# A nanobody against the helix and loop of a GreA/GreB domain

A surface that mixes exposed hydrocarbon with charges of both signs poses a chemical problem: a binder must cover the nonpolar parts without stranding the charged ones away from water. Here that surface is a helical face and adjoining loop of a Flavobacterium protein containing a transcription elongation factor GreA/GreB C-terminal domain. All structures and binding outcomes below are computed, and none is measured.

Target sequence: MNPIPTLTLNDYTILRDLIKNNTDARIAKEVNQLSSELNRAIIDKTDKPIAETIVQINSNVEVEDIKTGQKLKIKIVLPRESNVKEGKISVFAPLSVALIGFSKNDEVVWEMPAGVKNIKIVEVTN

Starting nanobody: EVQLVESGGGQVETGGSLRLSCQASGSILSLLFVAWFRQRPGKEREFVATIWIAENILTYGSSVKGRFTISRDNAKSTVYLQMNSLKPEDTAVYYCYADDGSDYSWGQGTQVTVSS

Structure prediction before any mutation:
């Protein structure tokens, strides 16, 4: 199971607005999964610059499949900026939901139609 | 749902001060936090300051730390943003945001204009 994510206050508020204002029924499951993560998330209450270490909106992230060692690079973006060919993955995508709020060296579970992958976050650039 | 009304915006010269008010329709003691955001011309809405109600923890964006102070008056159900040493870059619509953990609200915003 994934640990508890930690969000910046800025990301928390943006994501809540996106969830509340979503009218696309085709992604309702993904929206509900992100909402569940936000409800259990810790919002950072410090003046420390955690925004430089945590996967958040606009992060460039490299992940590794723990079983196979295969790597994948993505950028997490707002839904309107999504472009799979450029590696820009919507915040509503299951991979984004699994990564937001976690840091380099964290291991998370990515749920796919074919099953569950265990992935490691190997690099985060904000 | 909590209703929020901002006030106190206006025009001021560089180096001046303004105090913004955000009055909530009910007690702020039931809220998790109240925050100020701003939207500068042509920019995305950005974080300015937060007060965590139960913990009384205050946090600030790096561009305003040392110049802006968030505070509250529980009896008046009001949160304030004291803005000192204002710069033209502080020109924006300032929004109040309140969150009780289950629901949230934005105010309508108040314009702050800082002239050279």
């Amino acid at each position: 199971m994934n640990p508890i994510p930690t969000l910046t206050l800025n990301d928390y508020t943006i994501l809540r607005d996106l969830i509340k204002n979503n009218t696309d029924a085709r992604i309702a499951k993904e929206v509900n999964q992100l909402s569940s993560e936000l409800n259990r998330a810790i919002i950072d209450k410090t003046d420390k610059p955690i925004a430089e270490t945590i996967v958040q909106i606009n992060s460039n992230v490299e992940v590794e499949d723990i079983k196979t060692g295969q790597k994948l690079k993505i950028k997490i973006v707002l839904p309107r900026e999504s472009n799979v060919k450029e590696g820009k993955i919507s915040v509503f995508a299951p991979l984004s939901v699994a990564l937001i709020g976690f840091s380099k060296n964290d291991e998370v579970v990515w749920e796919m139609p074919a099953g569950v992958k265990n992935i490691k976050i190997v690099e985060v650039t904000n | 749902e909590v209703q929020l009304v901002e006030s106190g915006g206006g025009q001021v010269e560089t180096g001046g001060s303004l105090r913004l008010s955000c009055q909530a329709s009910g007690s702020i003691l039931s809220l998790l936090f109240v925050a100020w955001f701003r939207q500068r011309p042509g920019k995305e809405r950005e974080f300015v300051a937060t007060i965590w109600i139960a913990e009384n923890i205050l946090t600030y964006g790096s561009s305003v730390k040392g110049r802006f102070t968030i505070s509250r008056d529980n009896a008046k159900s009001t949160v304030y943003l004291q803005m000192n040493s204002l710069k033209p870059e502080d020109t924006a619509v300032y929004y109040c945001y309140a969150d009780d953990g289950s629901d949230y609200s934005w105010g309508q915003g108040t314009q702050v204009t800082v002239s050279s």

Residues are numbered sequentially along each chain, without an antibody numbering scheme. Every mutation is in the binder, and each trial is compared with the template, the best design so far.

In the starting model, binder Phe33, Phe37, Phe47, Thr50 and Trp52 surround target Leu9. CDR3 lies along the target helix from Thr13 to Lys20, while binder Glu55 and Lys65 pair with Lys45 and Asp47 in the target's loop.

## CDR3 along the helix

Trial 1 changes aspartate 99 to asparagine and tyrosine 104 to histidine. Asp99 forms a salt bridge with target Arg16, and Tyr104 lies against target Arg16, Asp17 and Lys20, hydrogen bonding to Asp17. The predicted verdict is neutral for binding, and the template stands. The salt bridge disappears, as does binder Ser102's backbone bond to Arg16. However, His104 keeps the Asp17 bond and adds a backbone bond to Lys20, which also pairs with binder Glu1. Gains and losses may cancel.

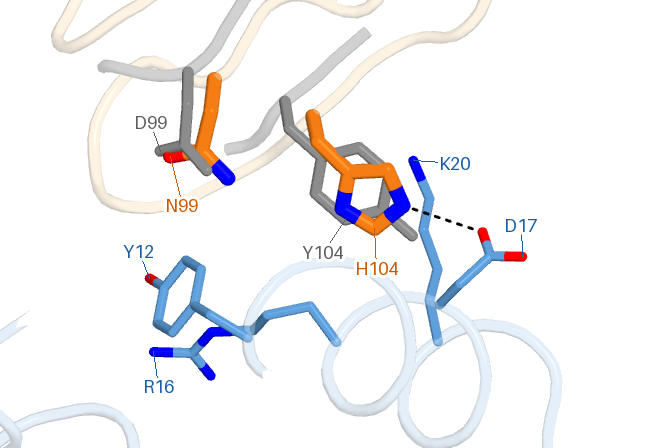
Tyrosine 104 to histidine and aspartate 99 to asparagine near target Tyr12, Arg16, Asp17 and Lys20, with old side chains gray, new ones orange and target residues blue. Throughout, dashed lines are the polar contacts of just the one model drawn; a bond that most other predictions lack is treated as absent in the text.

Trial 2 changes only aspartate 99 to tyrosine, again replacing the partner of target Arg16. The prediction is a severe impairment, and the mutation is dropped. No reliable binding geometry emerges. Since asparagine removes the same charge in a tolerated variant, the ring's bulk is the likelier difficulty.

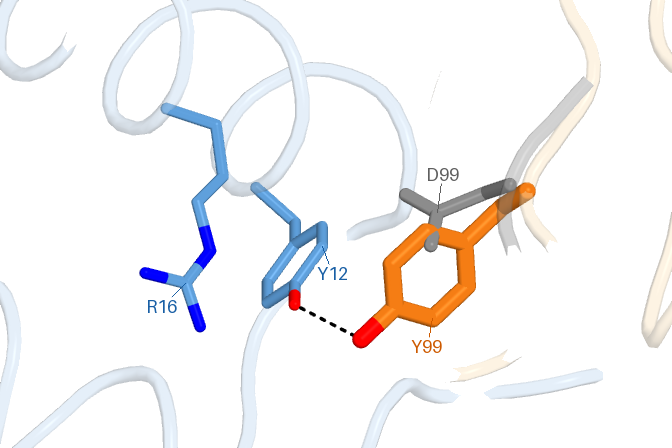
Aspartate 99 to tyrosine beside target Tyr12 and Arg16.

Trial 3 combines tyrosine 97 to glutamine, serine 102 to glutamate and tyrosine 104 to alanine. The original residues respectively cover target Thr13, make a backbone hydrogen bond to Arg16, and span Arg16, Asp17 and Lys20. The combination is predicted to destabilize the complex greatly and is discarded. The binder has no dependable placement, perhaps because losing both rings strips away much of the packing against the helix.

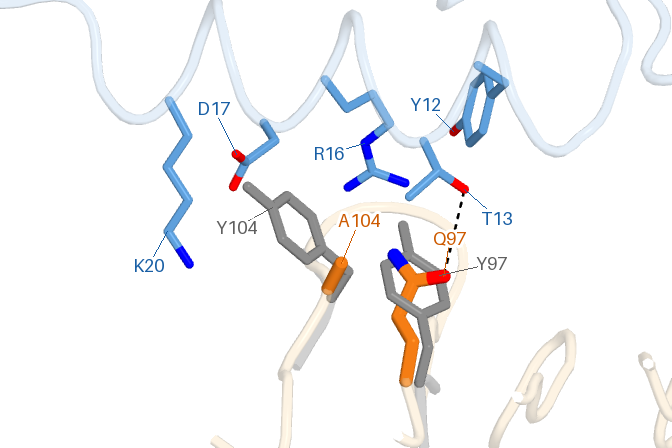
Tyrosine 104 to alanine and tyrosine 97 to glutamine facing target Tyr12, Thr13, Arg16, Asp17 and Lys20.

## CDR1, CDR2 and the neighboring helix contacts

Trial 4 changes phenylalanine 33 to leucine and glutamate 55 to aspartate. Phe33 rests on target Leu9 and Tyr12, and Glu55 pairs with target Lys45. The computed verdict is stabilizing for binding, and this variant becomes the template. Leu33 retains only the Leu9 contact, Asp55 preserves the salt bridge, and binder Trp106 now reaches target Thr13. Smaller side chains of similar chemistry may let the surfaces settle together, though neither mutation can be credited separately.

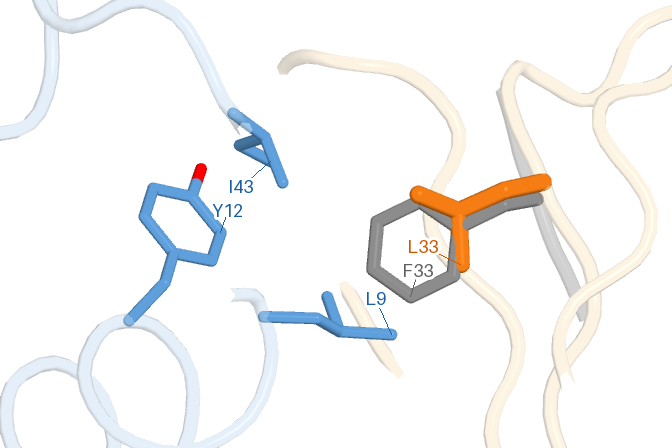
Phenylalanine 33 to leucine near target Leu9, Tyr12 and Ile43.

Trial 5 introduces tyrosine 97 to glutamate, aspartate 99 to glutamate and serine 102 to arginine, replacing the cover over target Thr13 and two partners of target Arg16. Against the target, a large impairment is expected, so the template is kept. The model cannot place the binder with confidence. A carboxylate over Thr13 could be costly to bury, and the new arginine could repel Arg16.

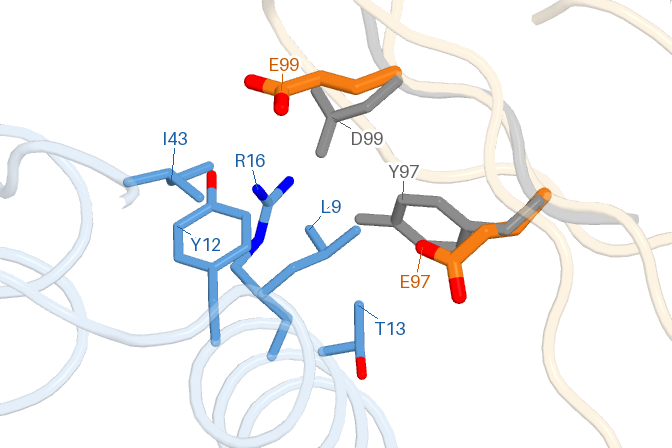
Tyrosine 97 to glutamate and aspartate 99 to glutamate, laid onto the template's pose near target Tyr12, Thr13 and Arg16.

Trial 6 changes threonine 59 to phenylalanine and tyrosine 104 to threonine. Thr59 grazes target Lys45, Thr46 and Asp47, while Tyr104 rests on target Arg16 and bonds to Asp17. The modelled complex is strongly destabilized, and neither mutation is retained. With no trustworthy structure, the cause is open: phenylalanine may crowd the polar loop, or threonine may cover too little helix.

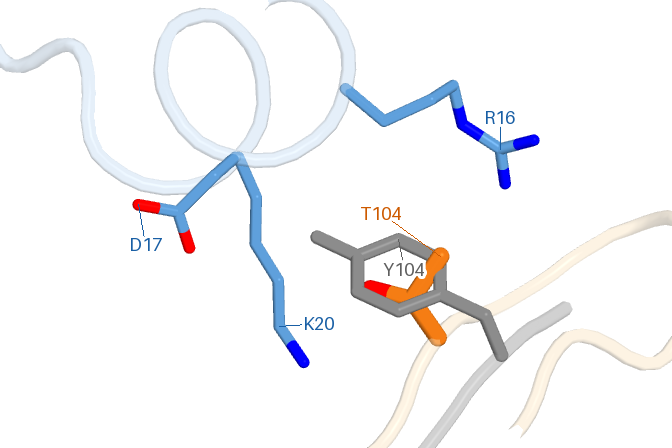
Tyrosine 104 to threonine opposite target Arg16, Asp17 and Lys20.

Trial 7 changes leucine 32 to arginine, at a CDR1 position with no consistent target contact. The predicted verdict is stabilizing, and Arg32 joins the template. Its long side chain hydrogen bonds to target Tyr12. That new bond apparently outweighs both the nearby positive charge of target Arg16 and the loss of a salt bridge between binder Glu44 and target Arg80.

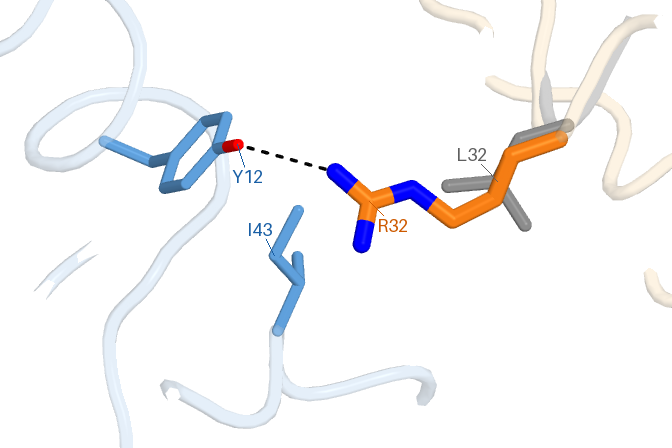
Leucine 32 to arginine near target Tyr12 and Ile43.

Trial 8 changes tryptophan 52 to leucine and threonine 59 to arginine. Trp52 lies on target Ile43 and Lys45, and Thr59 now also rests on Lys45. Predicted binding suffers a major impairment, and the pair is set aside. Leu52 keeps Lys45 but loses Ile43, while Arg59 lies against target Thr46 and Asp47 without forming a salt bridge. New hydrogen bonds elsewhere do not compensate. The broad indole may be needed to span the loop, although the arginine could share the blame.

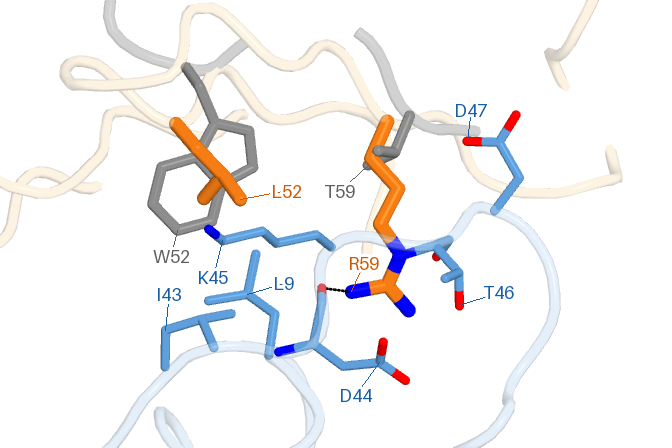
Threonine 59 to arginine and tryptophan 52 to leucine beside target Leu9 and the loop from Ile43 to Asp47.

## The surface around target Thr13 and Arg16

Trial 9 combines isoleucine 57 to threonine, tyrosine 97 to leucine and serine 102 to glutamate. Ile57 brushes target Lys45, Tyr97 covers Thr13, and Ser102 makes its backbone bond to Arg16. The mutations are predicted to destabilize the complex, and the template is unchanged. Thr57 remains at the fringe of Lys45, Leu97 only skims target Leu9 and Thr13, and Glu102 loses the backbone bond. Looser contact with the helix plausibly outweighs gains elsewhere, including binder Arg32 packing against target Ile43.

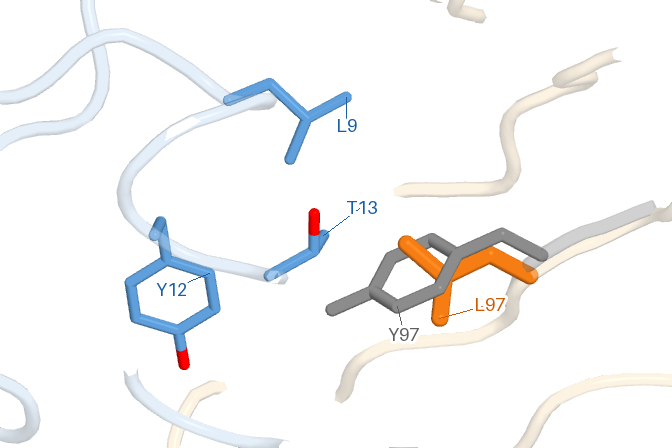
Tyrosine 97 to leucine near target Leu9, Tyr12 and Thr13.

Trial 10 changes tyrosine 97 to arginine and tyrosine 104 to asparagine. The first ring covers target Thr13; the second spans target Arg16, Asp17 and Lys20, with hydrogen bonds to Asp17 and the Arg16 backbone. The computed verdict is strongly destabilizing, and the variant is abandoned. No credible complex is obtained. Both replacements are highly polar and probably make poor substitutes for the rings' packing surfaces.

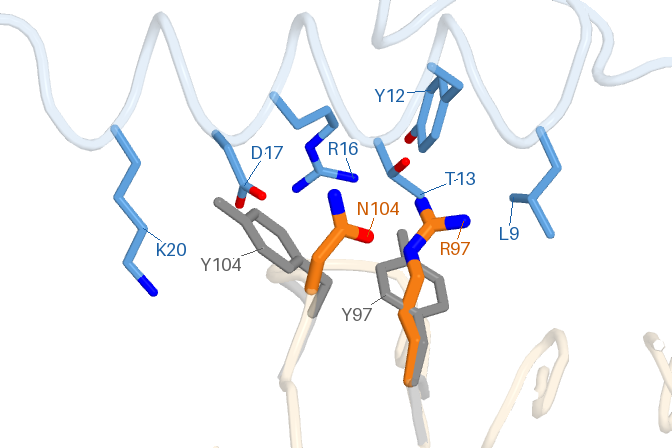
Tyrosine 104 to asparagine and tyrosine 97 to arginine, laid onto the template's pose along the target helix from Leu9 to Lys20.

Trial 11 changes serine 102 to glutamate alone, where the binder makes a backbone hydrogen bond to target Arg16. On the target this is a probable wash by prediction, so serine stays. Glu102 keeps the bond but forms no salt bridge. A main-chain interaction can plausibly survive a change of side chain, which suggests that this mutation alone does not explain trials 3 and 9.

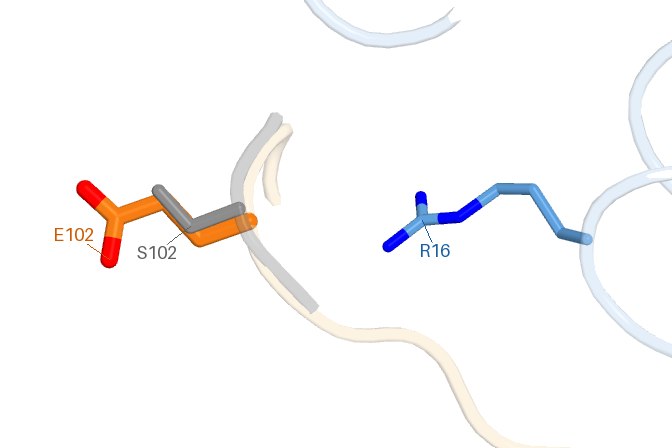
Serine 102 to glutamate beside target Arg16.

Trial 12 introduces isoleucine 57 to valine, tyrosine 97 to histidine and tyrosine 104 to arginine. These replace a glancing contact with target Lys45, the cover over Thr13, and the ring spanning Arg16 to Lys20. The modelled complex is heavily destabilized, and the template remains. Val57 still only brushes Lys45, His97 scarcely reaches Thr13, and Arg104 loses the Asp17 bond while lying against Arg16. Weaker packing and repulsion between the arginines are both plausible causes.

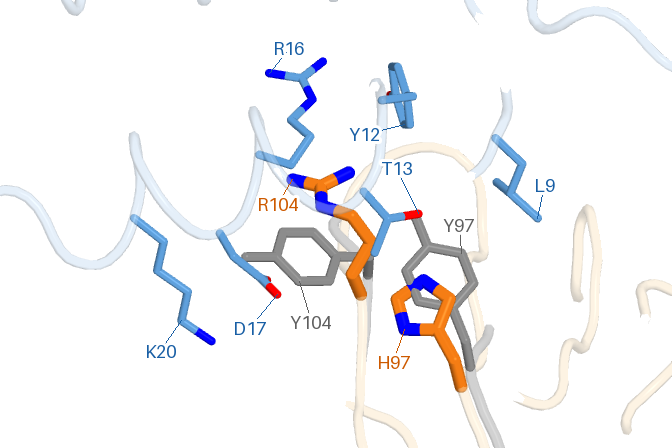
Tyrosine 104 to arginine and tyrosine 97 to histidine along the target helix from Leu9 to Lys20.

Trial 13 combines aspartate 55 to asparagine, tyrosine 97 to methionine and glycine 101 to serine. Asp55 pairs with target Lys45, Tyr97 covers Thr13, and Gly101 has no stable contact. The predicted verdict is strongly destabilizing, and none is carried forward. Ser101 gains a backbone bond to target Arg16, but neutral Asn55 gives up the salt bridge and Met97 shifts from Thr13 to target Leu9. Either loss could account for the decline.

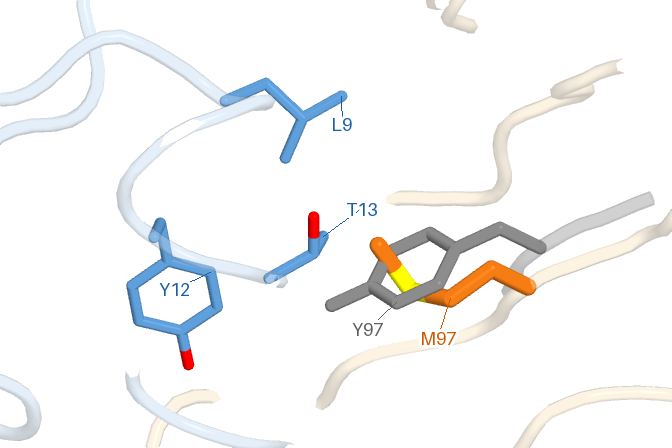
Tyrosine 97 to methionine near target Leu9, Tyr12 and Thr13.

Trial 14 isolates tyrosine 97 to leucine, replacing the ring over target Thr13. The prediction is an impairment, and the template keeps tyrosine. As in trial 9, Leu97 makes only light contact with target Leu9 and Thr13. In these surroundings, the shorter side chain seems unable to fill the space.

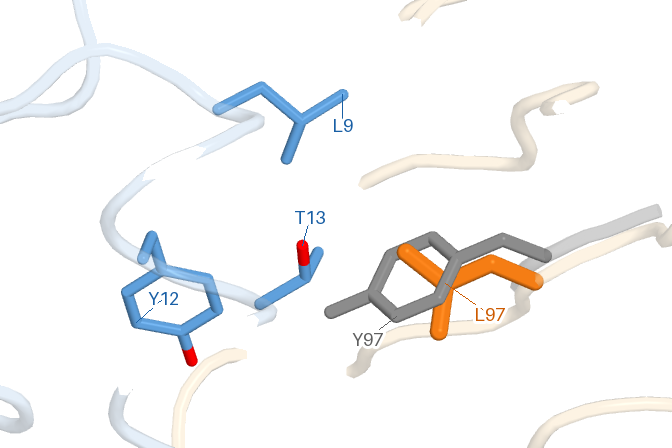
Tyrosine 97 to leucine opposite target Leu9, Tyr12 and Thr13.

Trial 15 combines isoleucine 57 to threonine, tyrosine 97 to leucine and tyrosine 104 to isoleucine. The old residues respectively brush target Lys45, cover Thr13, and span Arg16 to Lys20 with a hydrogen bond to Asp17. The combination is predicted to stabilize the complex and becomes the template. Thr57 settles against Lys45, and Leu97 now packs on Thr13. Ile104 gives up the Asp17 bond but covers target Tyr12, Thr13 and Arg16 and makes a backbone bond to Lys20. Binder Asp99 gains a hydrogen bond to Tyr12, and Arg32 meets target Ile43.

The first two mutations also appear in trial 9, so the contrast suggests that Ile104 reseats CDR3 and lets Leu97 fit. Isoleucine is never tested alone, however, and the two variants also differ at position 102.

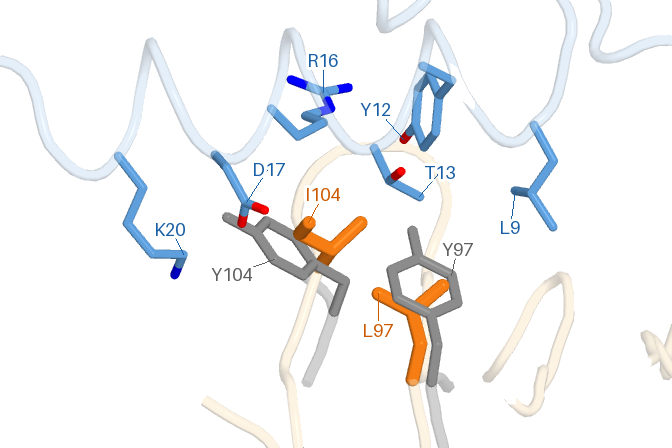
Tyrosine 104 to isoleucine and tyrosine 97 to leucine along the target helix from Leu9 to Lys20.

## The interface as a whole

The best design is that of trial 15, carrying Arg32, Leu33, Asp55, Thr57, Leu97 and Ile104. Its interface is confidently modelled, and its predicted binding is far better than that of the start.

Final nanobody: EVQLVESGGGQVETGGSLRLSCQASGSILSLRLVAWFRQRPGKEREFVATIWIADNTLTYGSSVKGRFTISRDNAKSTVYLQMNSLKPEDTAVYYCLADDGSDISWGQGTQVTVSS

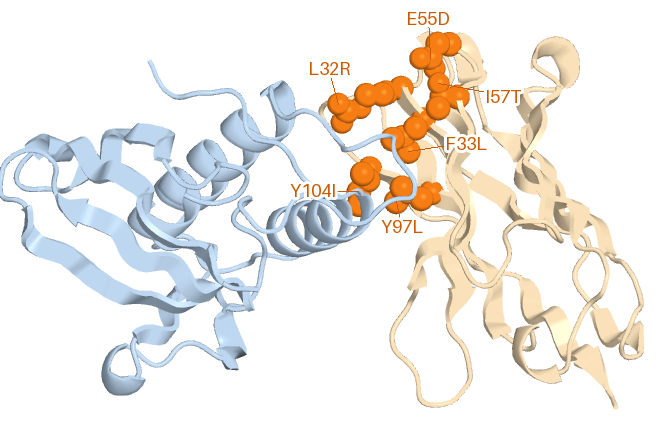
The final complex, with the target pale blue, the binder pale orange and side chains that differ from the start as orange spheres.

The predictions favor close, largely nonpolar packing over the target's helix. Binder Leu33, Phe37, Phe47 and Thr50 enclose target Leu9, while positions 97 and 104 cover the surface from Tyr12 to Arg16. These two are best chosen together: both the tyrosine pair and leucine with isoleucine are accommodated, whereas leucine at 97 beside tyrosine at 104 is disfavored.

Around this core, the models favor an arginine at binder position 32 and a compact polar residue at 99, both bonding to target Tyr12 in the final design. Binder residues 101 and 102 hold target Arg16 through backbone bonds, Trp106 bonds to Asp17, and Asp103 pairs with Lys20. At the target's loop, the favored design keeps a broad aromatic at 52 over Ile43 and Lys45, a short acid at 55 for Lys45, and Lys65 opposite Asp47.

The clearest thing to avoid is a bulky ring at binder position 99. Charged or strongly polar residues at 97, small residues or arginine at 104, large residues at 59, and loss of the acid at 55 also accompany poor predictions, although each is seen only alongside other mutations.